# Point mutations in a minibinder against dTTP/UTP pyrophosphatase

The target was dTTP/UTP pyrophosphatase.

Target sequence: MSILQKLVLASGSPRRIELLQQAGIEPDRILPADIDETPLRAEHPRSLAKRLSTEKAEKAFASLKTETGYAPSFVLAADTVVAVGRRILPKAETLDDAANCLGLLSGRSHRVYSGICLITPGGKLRQRLVETRVRFKRLPREEIEAYVASGEWRGKAGGYAVQGLAGSFVVKLVGSYTNIVGLPLYETVALLSGEGFKIHQSWLTARP

Starting binder sequence: GKEEIIRFLEKEQDRLQKKMFAVYDAVYETHMMVEEAEREGDKERARKLKALYRRLLRIYREVARQEDIVHRMLWILDEL

In silico complex, binder last:
Amino acid sequence: MSILQKLVLASGSPRRIELLQQAGIEPDRILPADIDETPLRAEHPRSLAKRLSTEKAEKAFASLKTETGYAPSFVLAADTVVAVGRRILPKAETLDDAANCLGLLSGRSHRVYSGICLITPGGKLRQRLVETRVRFKRLPREEIEAYVASGEWRGKAGGYAVQGLAGSFVVKLVGSYTNIVGLPLYETVALLSGEGFKIHQSWLTARP
Amino acid sequence: GKEEIIRFLEKEQDRLQKKMFAVYDAVYETHMMVEEAEREGDKERARKLKALYRRLLRIYREVARQEDIVHRMLWILDEL
């Protein structure tokens, strides 16, 4: 039974795939869940991250069970929310989105929340909510304009990618760097290990 | 001068941010306690917690408004 551990990642995010690979975890399948990500009325940022990660995992799990030849699988989903207090910042898709996000973040502390949800092959649901606190320097308008022109922000919650140019905006962070990137690795590995997913075996075979 | 005003506003923004996040944490925790009381059917506890939630949210909104004013002032001064 343990030799047939299959992992489905319910996310199309290249960064989440890369982060898992960094930990020696190769998803057997990428199955993005298309859900309505609109916050509920007055929904707290933590609640949103937790709800969306859970809904993505549940939708992917349900979809897998209807497939011909279904093999019981672990399903992992994540959702990352950037917020200033209760103000949720969007995933930046336009130049205006990015500029507005950076203007809101300039000289401010913000929080990055990732919800992670793991559904075991038996259908048992496990969740974690991970918070990282981030402080940005004040960003001159010219610097915002230059960063927006770079395109680095495209598709990113909060309008920035911490592993790129925007890393130079971070004065201080308290928490998990990989959480800011999009998948908190410590917590993800802990959930998988805690449910019997064998991670460290791949480390033994991955040695150069 | 301008530099002294900016430093003052930056300190005020930091102070307001700390207060804003502390109050927001209390808002969120109280919201979760309301949900728990409702799940348990404890209507009296839920009513009291909802009143607390509303008070904390009013405080949060005022602190957030003050912080946003300071943010906008700093934004304007960067243009001058």
């Amino acid at each position: 039974m343990s030799i047939l551990q299959k992992l489905v990642l319910a996310s199309g995010s290249p960064r989440r795939i890369e982060l898992l690979q960094q930990a020696g975890i190769e998803p057997d399948r990428i199955l993005p869940a298309d859900i309505d990500e609109t916050p509920l009325r007055a929904e707290h940022p933590r609640s949103l991250a937790k709800r969306l990660s859970t809904e993505k995992a549940e939708k992917a799990f349900a979809s897998l069970k209807t497939e011909t030849g279904y093999a019981p699988s672990f399903v992992l989903a994540a959702d990352t929310v950037v917020a200033v207090g209760r103000r949720i910042l969007p995933k930046a898709e336009t130049l205006d989105d990015a500029a507005n996000c950076l203007g809101l973040l300039s000289g401010r502390s913000h929080r990055v929340y990732s919800g992670i949800c793991l559904i075991t092959p038996g259908g048992k649901l496990r969740q974690r909510l991970v918070e990282t606190r981030v402080r940005f320097k004040r960003l001159p308008r010219e610097e915002i304009e230059a960063y927006v022109a770079s395109g680095e922000w495209r598709g990113k919650a909060g309008g920035y990618a911490v592993q790129g140019l925007a890393g130079s905006f971070v004065v201080k962070l308290v928490g998990s760097y990989t959480n800011i990137v999009g998948l908190p690795l410590y917590e993800t590995v802990a959930l998988l290990s805690g449910e019997g997913f064998k991670i460290h075996q791949s480390w033994l075979t991955a040695r150069p | 001068g301008k530099e002294e005003i900016i430093r003052f506003l930056e300190k005020e923004q930091d102070r307001l941010q700390k207060k804003m996040f502390a109050v927001y944490d209390a808002v969120y925790e109280t919201h979760m306690m309301v949900e728990e009381a409702e799940r348990e059917g404890d209507k009296e506890r839920a009513r009291k917690l909802k009143a607390l939630y509303r008070r904390l949210l009013r405080i949060y909104r005022e602190v957030a408004r003050q912080e946003d004013i300071v943010h906008r002032m700093l934004w304007i001064l960067d243009e001058l």

All structures and changes in binding described here were computed, and none was checked by experiment.

## Asp14 to Glu

After mutation of Asp14 to Glu, the binder was predicted to bind far more loosely than the parent sequence, meaning the best design at that point. Asp14, on the first helix, had only grazed target Arg135, and the variant could not be placed reliably on the target. So marginal a contact did not explain the cost of one extra methylene group.

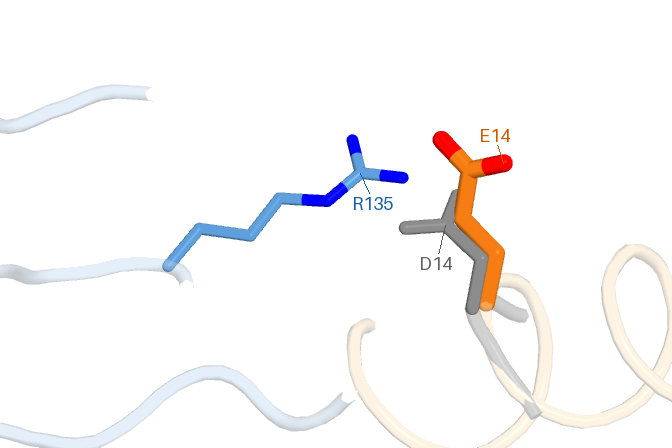
Asp14 to Glu is overlaid on the parent's pose near target Arg135, with the old side chain gray, the new one orange and the target blue. These views use one predicted model apiece and draw its polar contacts as dashes; only those that persist from model to model count as bonds in the text.

## Phe21 to Lys

With Phe21 to Lys, the modelled association deteriorated sharply. The phenyl ring on the first helix had rested against target Ser109 and Arg111, whereas the variant had no dependable binding position. Lysine probably both removed a flat packing surface and brought a positive charge close to the arginine.

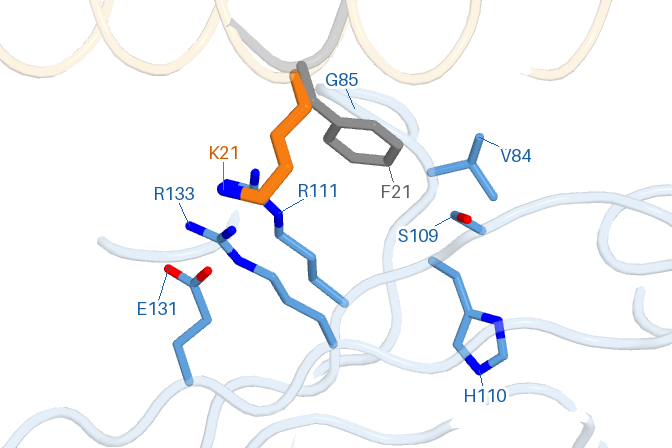
Phe21 to Lys is overlaid on the parent's pose beside target Ser109, His110 and Arg111.

## Glu67 to Asp

Changing Glu67 to Asp produced much weaker predicted binding. Glu67, on the second helix, had formed a salt bridge with target Arg108, and no trustworthy complex emerged for the variant. Aspartate kept the charge on a shorter side chain, which suggested that reach mattered here.

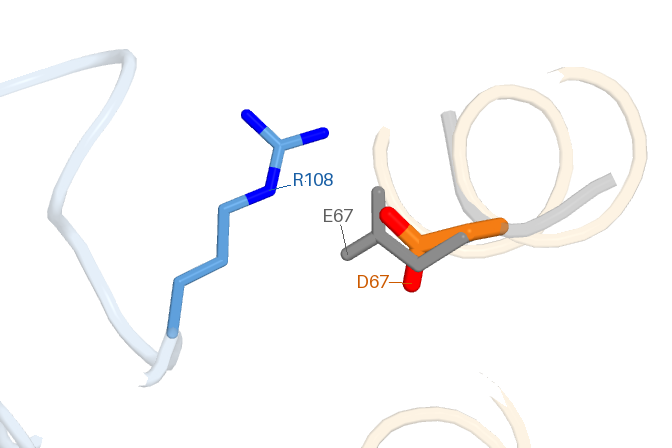
Glu67 to Asp is overlaid on the parent's pose beside target Arg108.

## Asp25 to Gln

Computationally, the binder carrying Asp25 to Gln bound far less favorably than the parent sequence. From the first helix, Asp25 had made salt bridges with both Arg46 and Arg111 of the target. The variant's placement was uncertain, plausibly because a neutral amide could not replace a carboxylate between two positive charges.

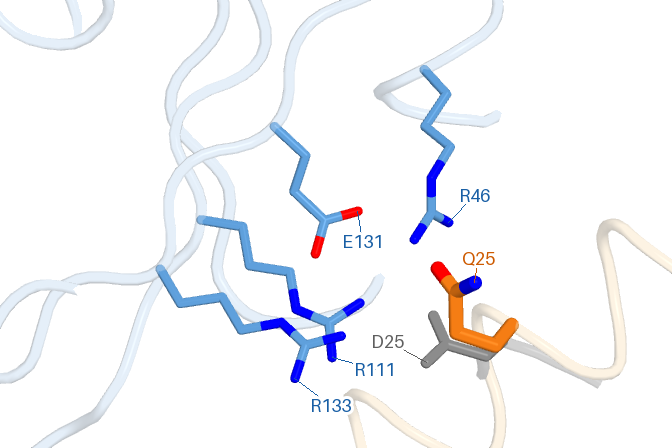
Asp25 to Gln is overlaid on the parent's pose near target Arg46 and Arg111.

## Phe21 to Tyr

The Phe21 to Tyr variant was predicted to bind the target far better. Tyrosine preserved the packing against target Ser109 and Arg111, extended it to Gly85, and added hydrogen bonds to the backbones of Gly85 and Ser109. The hydroxyl group appeared to anchor the ring, outweighing the loss of a hydrogen bond between binder Tyr24 and target His44. This variant became the parent sequence.

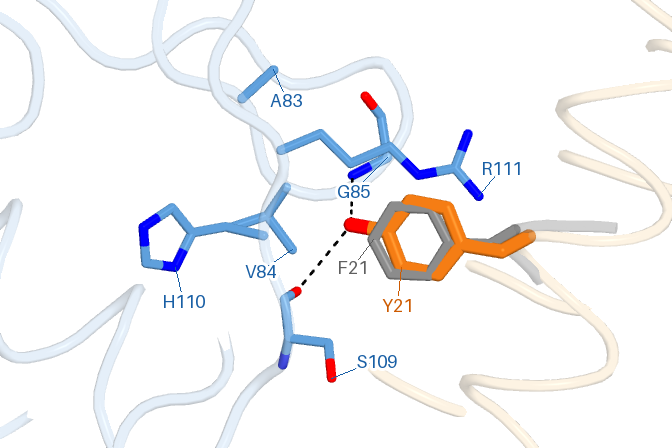
Phe21 to Tyr is shown among target Gly85, Ser109 and Arg111.

## Asp25 to Ser

The computed outcome of Asp25 to Ser was a large loss in target engagement. Serine, short and neutral, could not reproduce the salt bridges to target Arg46 and Arg111, and the complex could not be modelled with confidence. Together with the glutamine variant, this implied that position 25 needed a negative charge as well as polarity.

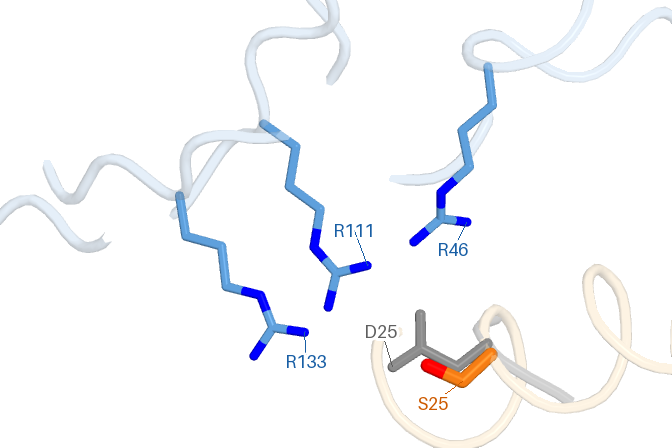
Asp25 to Ser is overlaid on the parent's pose near target Arg46, Arg111 and Arg133.

## Asp14 to Pro

After Asp14 to Pro, the binder was expected to bind much more loosely. In the Tyr21 parent, Asp14 had formed a salt bridge with target Arg135, while the variant lacked a reliable position. Proline removed that charge and may have distorted the first helix. Since glutamate had also fared badly, the geometry of aspartate may have mattered too.

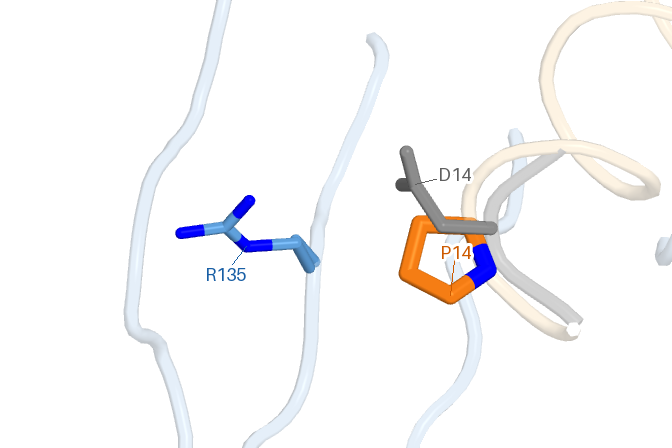
Asp14 to Pro is shown beside target Arg135.

## Tyr60 to Glu

With Tyr60 to Glu, the predicted association improved. Tyr60, on the second helix, had lain against target Arg86 and hydrogen-bonded to its backbone. Glutamate kept the packing and exchanged the hydrogen bond for a salt bridge, while binder Leu57 ceased to pack against that arginine. An acidic group probably suited this positively charged loop, and the mutation was carried forward.

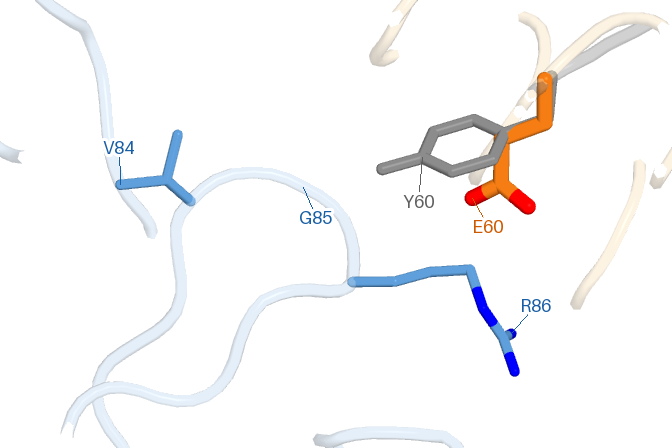
Tyr60 to Glu is shown with target Val84, Gly85 and Arg86.

## Gln17 to His

Changing Gln17 to His produced weaker binding in the model. Gln17, on the first helix, had packed against target Arg108 and hydrogen-bonded to the backbone of Ser109. Histidine lay against both residues but made no such bond, perhaps because its rigid ring could not align a polar group as the flexible glutamine had.

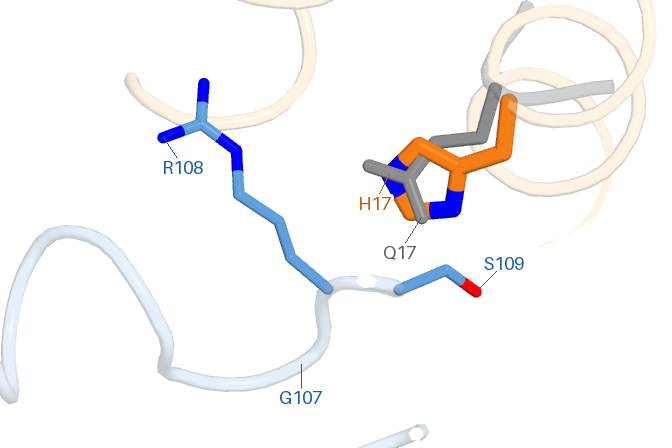
Gln17 to His is shown with target Gly107, Arg108 and Ser109.

## His71 to Glu

Computationally, the binder carrying His71 to Glu compared very unfavorably with the parent sequence. His71, on the second helix, had hydrogen-bonded to the backbone of target Gly103 and rested against Arg108. The variant gave no credible binding arrangement. Although glutamate might have attracted the arginine, it offered neither a ring nor a side-chain hydrogen-bond donor, and it may have been repelled by binder Glu67 and Asp68.

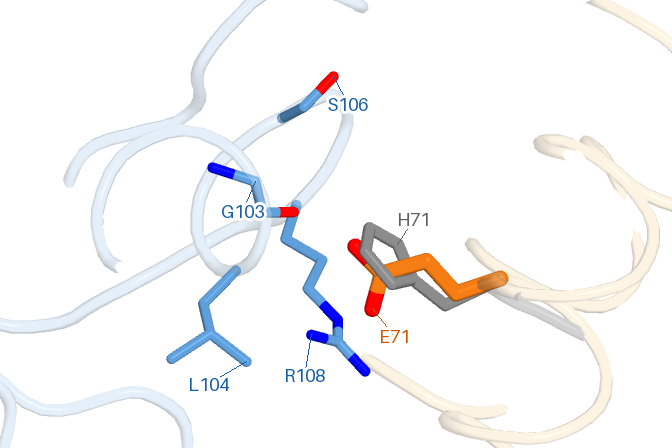
His71 to Glu is overlaid on the parent's pose near target Gly103 and Arg108.

## Met20 to Ser

The Met20 to Ser variant was predicted to bind the target less well. Met20 had only brushed target Gly85, and serine made no persistent contact. Elsewhere, binder His31 gained a hydrogen bond to target His44 and binder Leu74 gained packing against target Arg138, so the contacts did not account for the decline. The lower helix propensity of serine may have destabilized the first helix.

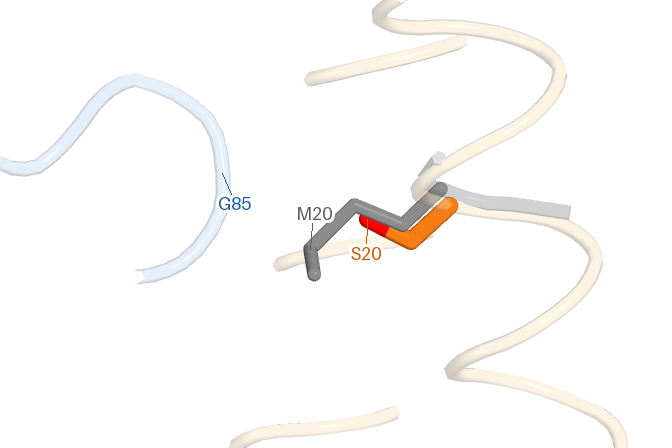
Met20 to Ser is shown beside target Gly85.

## Glu10 to Asp

The computed outcome of Glu10 to Asp was essentially no change in target engagement. Glu10, on the first helix, had formed a salt bridge with target Arg138, which the shorter aspartate scarcely reached. That bridge seemed dispensable, possibly because binder Asp78 also paired with the arginine. The parent sequence kept Glu10.

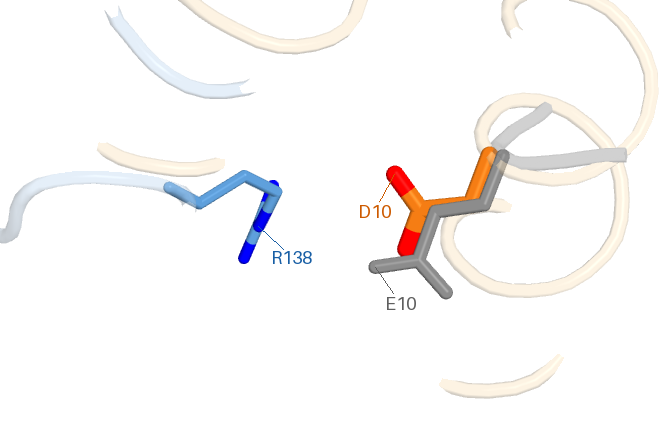
Glu10 to Asp is shown beside target Arg138.

## Tyr21 to Ile

After Tyr21 to Ile, the binder was predicted to bind far more loosely. The hydrogen bonds to target Gly85 and Ser109 disappeared, as did the ring's packing against them and Arg111. Isoleucine instead lay against target Arg133 and hydrogen-bonded to Arg111 through its own backbone. Binder Glu10 and Leu74 gained packing against target Arg138, while binder Glu60 and Trp75 lost theirs against target Arg86 and Gly103, respectively. A branched aliphatic group apparently could not fill the ring's site.

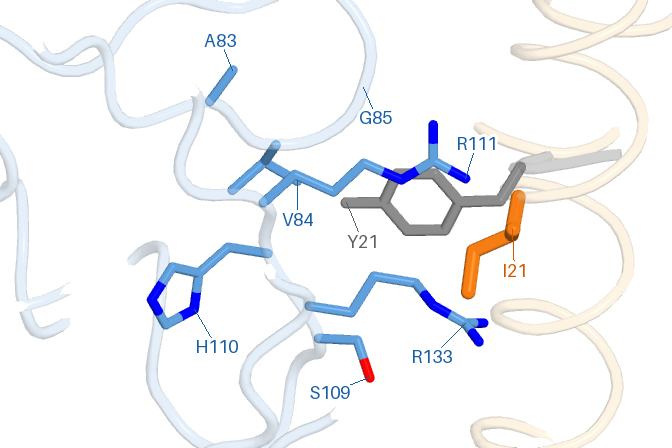
Tyr21 to Ile is shown among target Gly85, Ser109, Arg111 and Arg133.

## Leu57 to Ser

With Leu57 to Ser, the modelled association improved. Both side chains at this second-helix position made only glancing contact with target Arg86. Binder Glu10 gained packing against target Arg138, but binder Glu60 lost its salt bridge with target Arg86, suggesting that this particular pairing was not essential. The contacts offered no clear reason for the gain. This variant became the parent sequence.

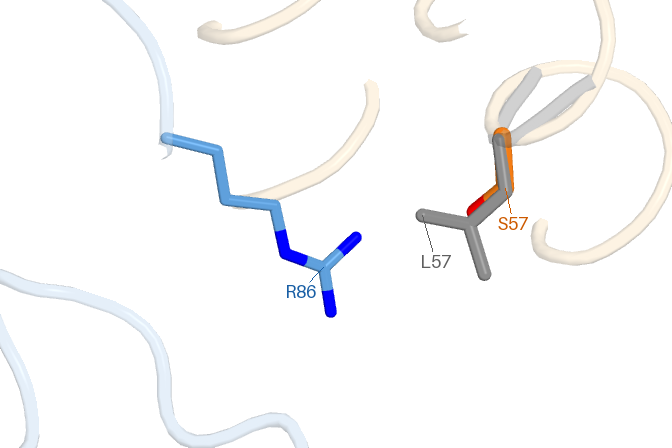
Leu57 to Ser is shown beside target Arg86.

## Tyr21 to Trp

Changing Tyr21 to Trp left predicted binding largely unaltered. Tryptophan kept the ring's packing and the hydrogen bond to the backbone of target Ser109, lost the bond to Gly85, and added packing against Val84 and His110. Elsewhere, binder Tyr24 came to rest against target Gly85, and target Arg86 gained a hydrogen bond with binder Ser57 and a salt bridge with binder Glu60. Binder Glu10 lost its packing against target Arg138. These changes apparently balanced, and Tyr21 was retained.

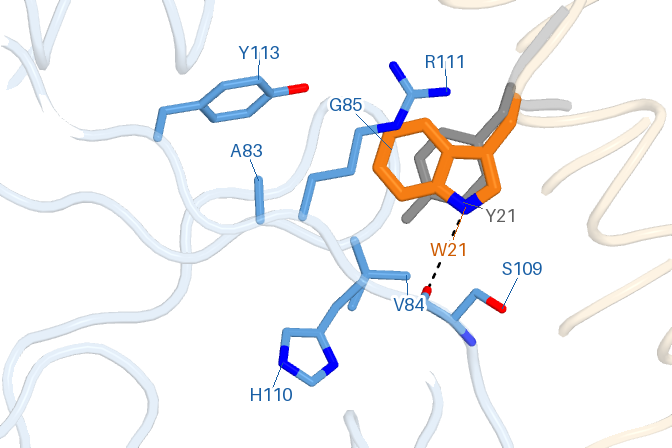
Tyr21 to Trp is shown among target Val84, Gly85, Ser109, His110 and Arg111.

## The final design and the preferences of the target

The best design combined Phe21 to Tyr, Tyr60 to Glu and Leu57 to Ser. It had a confidently modelled interface and was predicted to bind far better than the starting binder.

Final binder sequence: GKEEIIRFLEKEQDRLQKKMYAVYDAVYETHMMVEEAEREGDKERARKLKALYRRLSRIEREVARQEDIVHRMLWILDEL

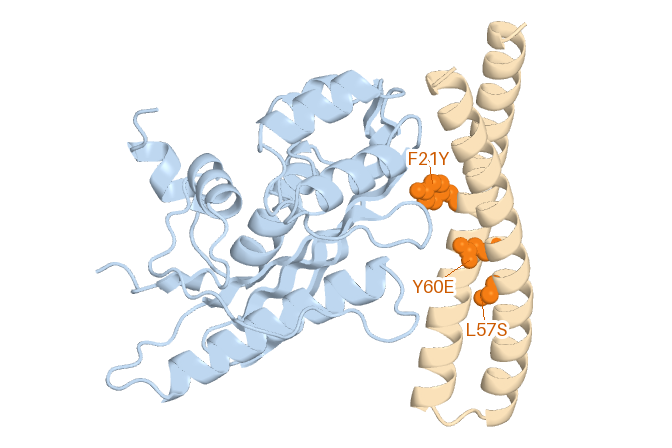
The whole final complex is shown with the target pale blue, the binder pale orange and the mutated side chains as orange spheres.

Against this arginine-rich surface, the predictions favored precisely placed acidic residues, particularly binder Asp25 between target Arg46 and Arg111, and binder Glu67 reaching target Arg108. They also favored hydrogen bonds to the target's backbone, supplied by binder Gln17, His71 and position 21. That position did best with an aromatic ring bearing a hydrogen-bond donor, either tyrosine or tryptophan.

Near target Arg86, glutamate was preferred to tyrosine at binder position 60 and serine to leucine at 57, although neither held a firm contact in the final complex. Binder Asp14 and Met20 were worth keeping, while position 10 accepted either acid. Binder Tyr24, Tyr28, His31, Tyr53, Asp68, Trp75, Asp78 and Glu79 completed the interface but were not varied.

The predictions argued against neutralizing binder Asp25, shortening Glu67, putting lysine or isoleucine at position 21, or introducing proline at position 14. They also disfavored trading His71 for an acid, even beside a target arginine.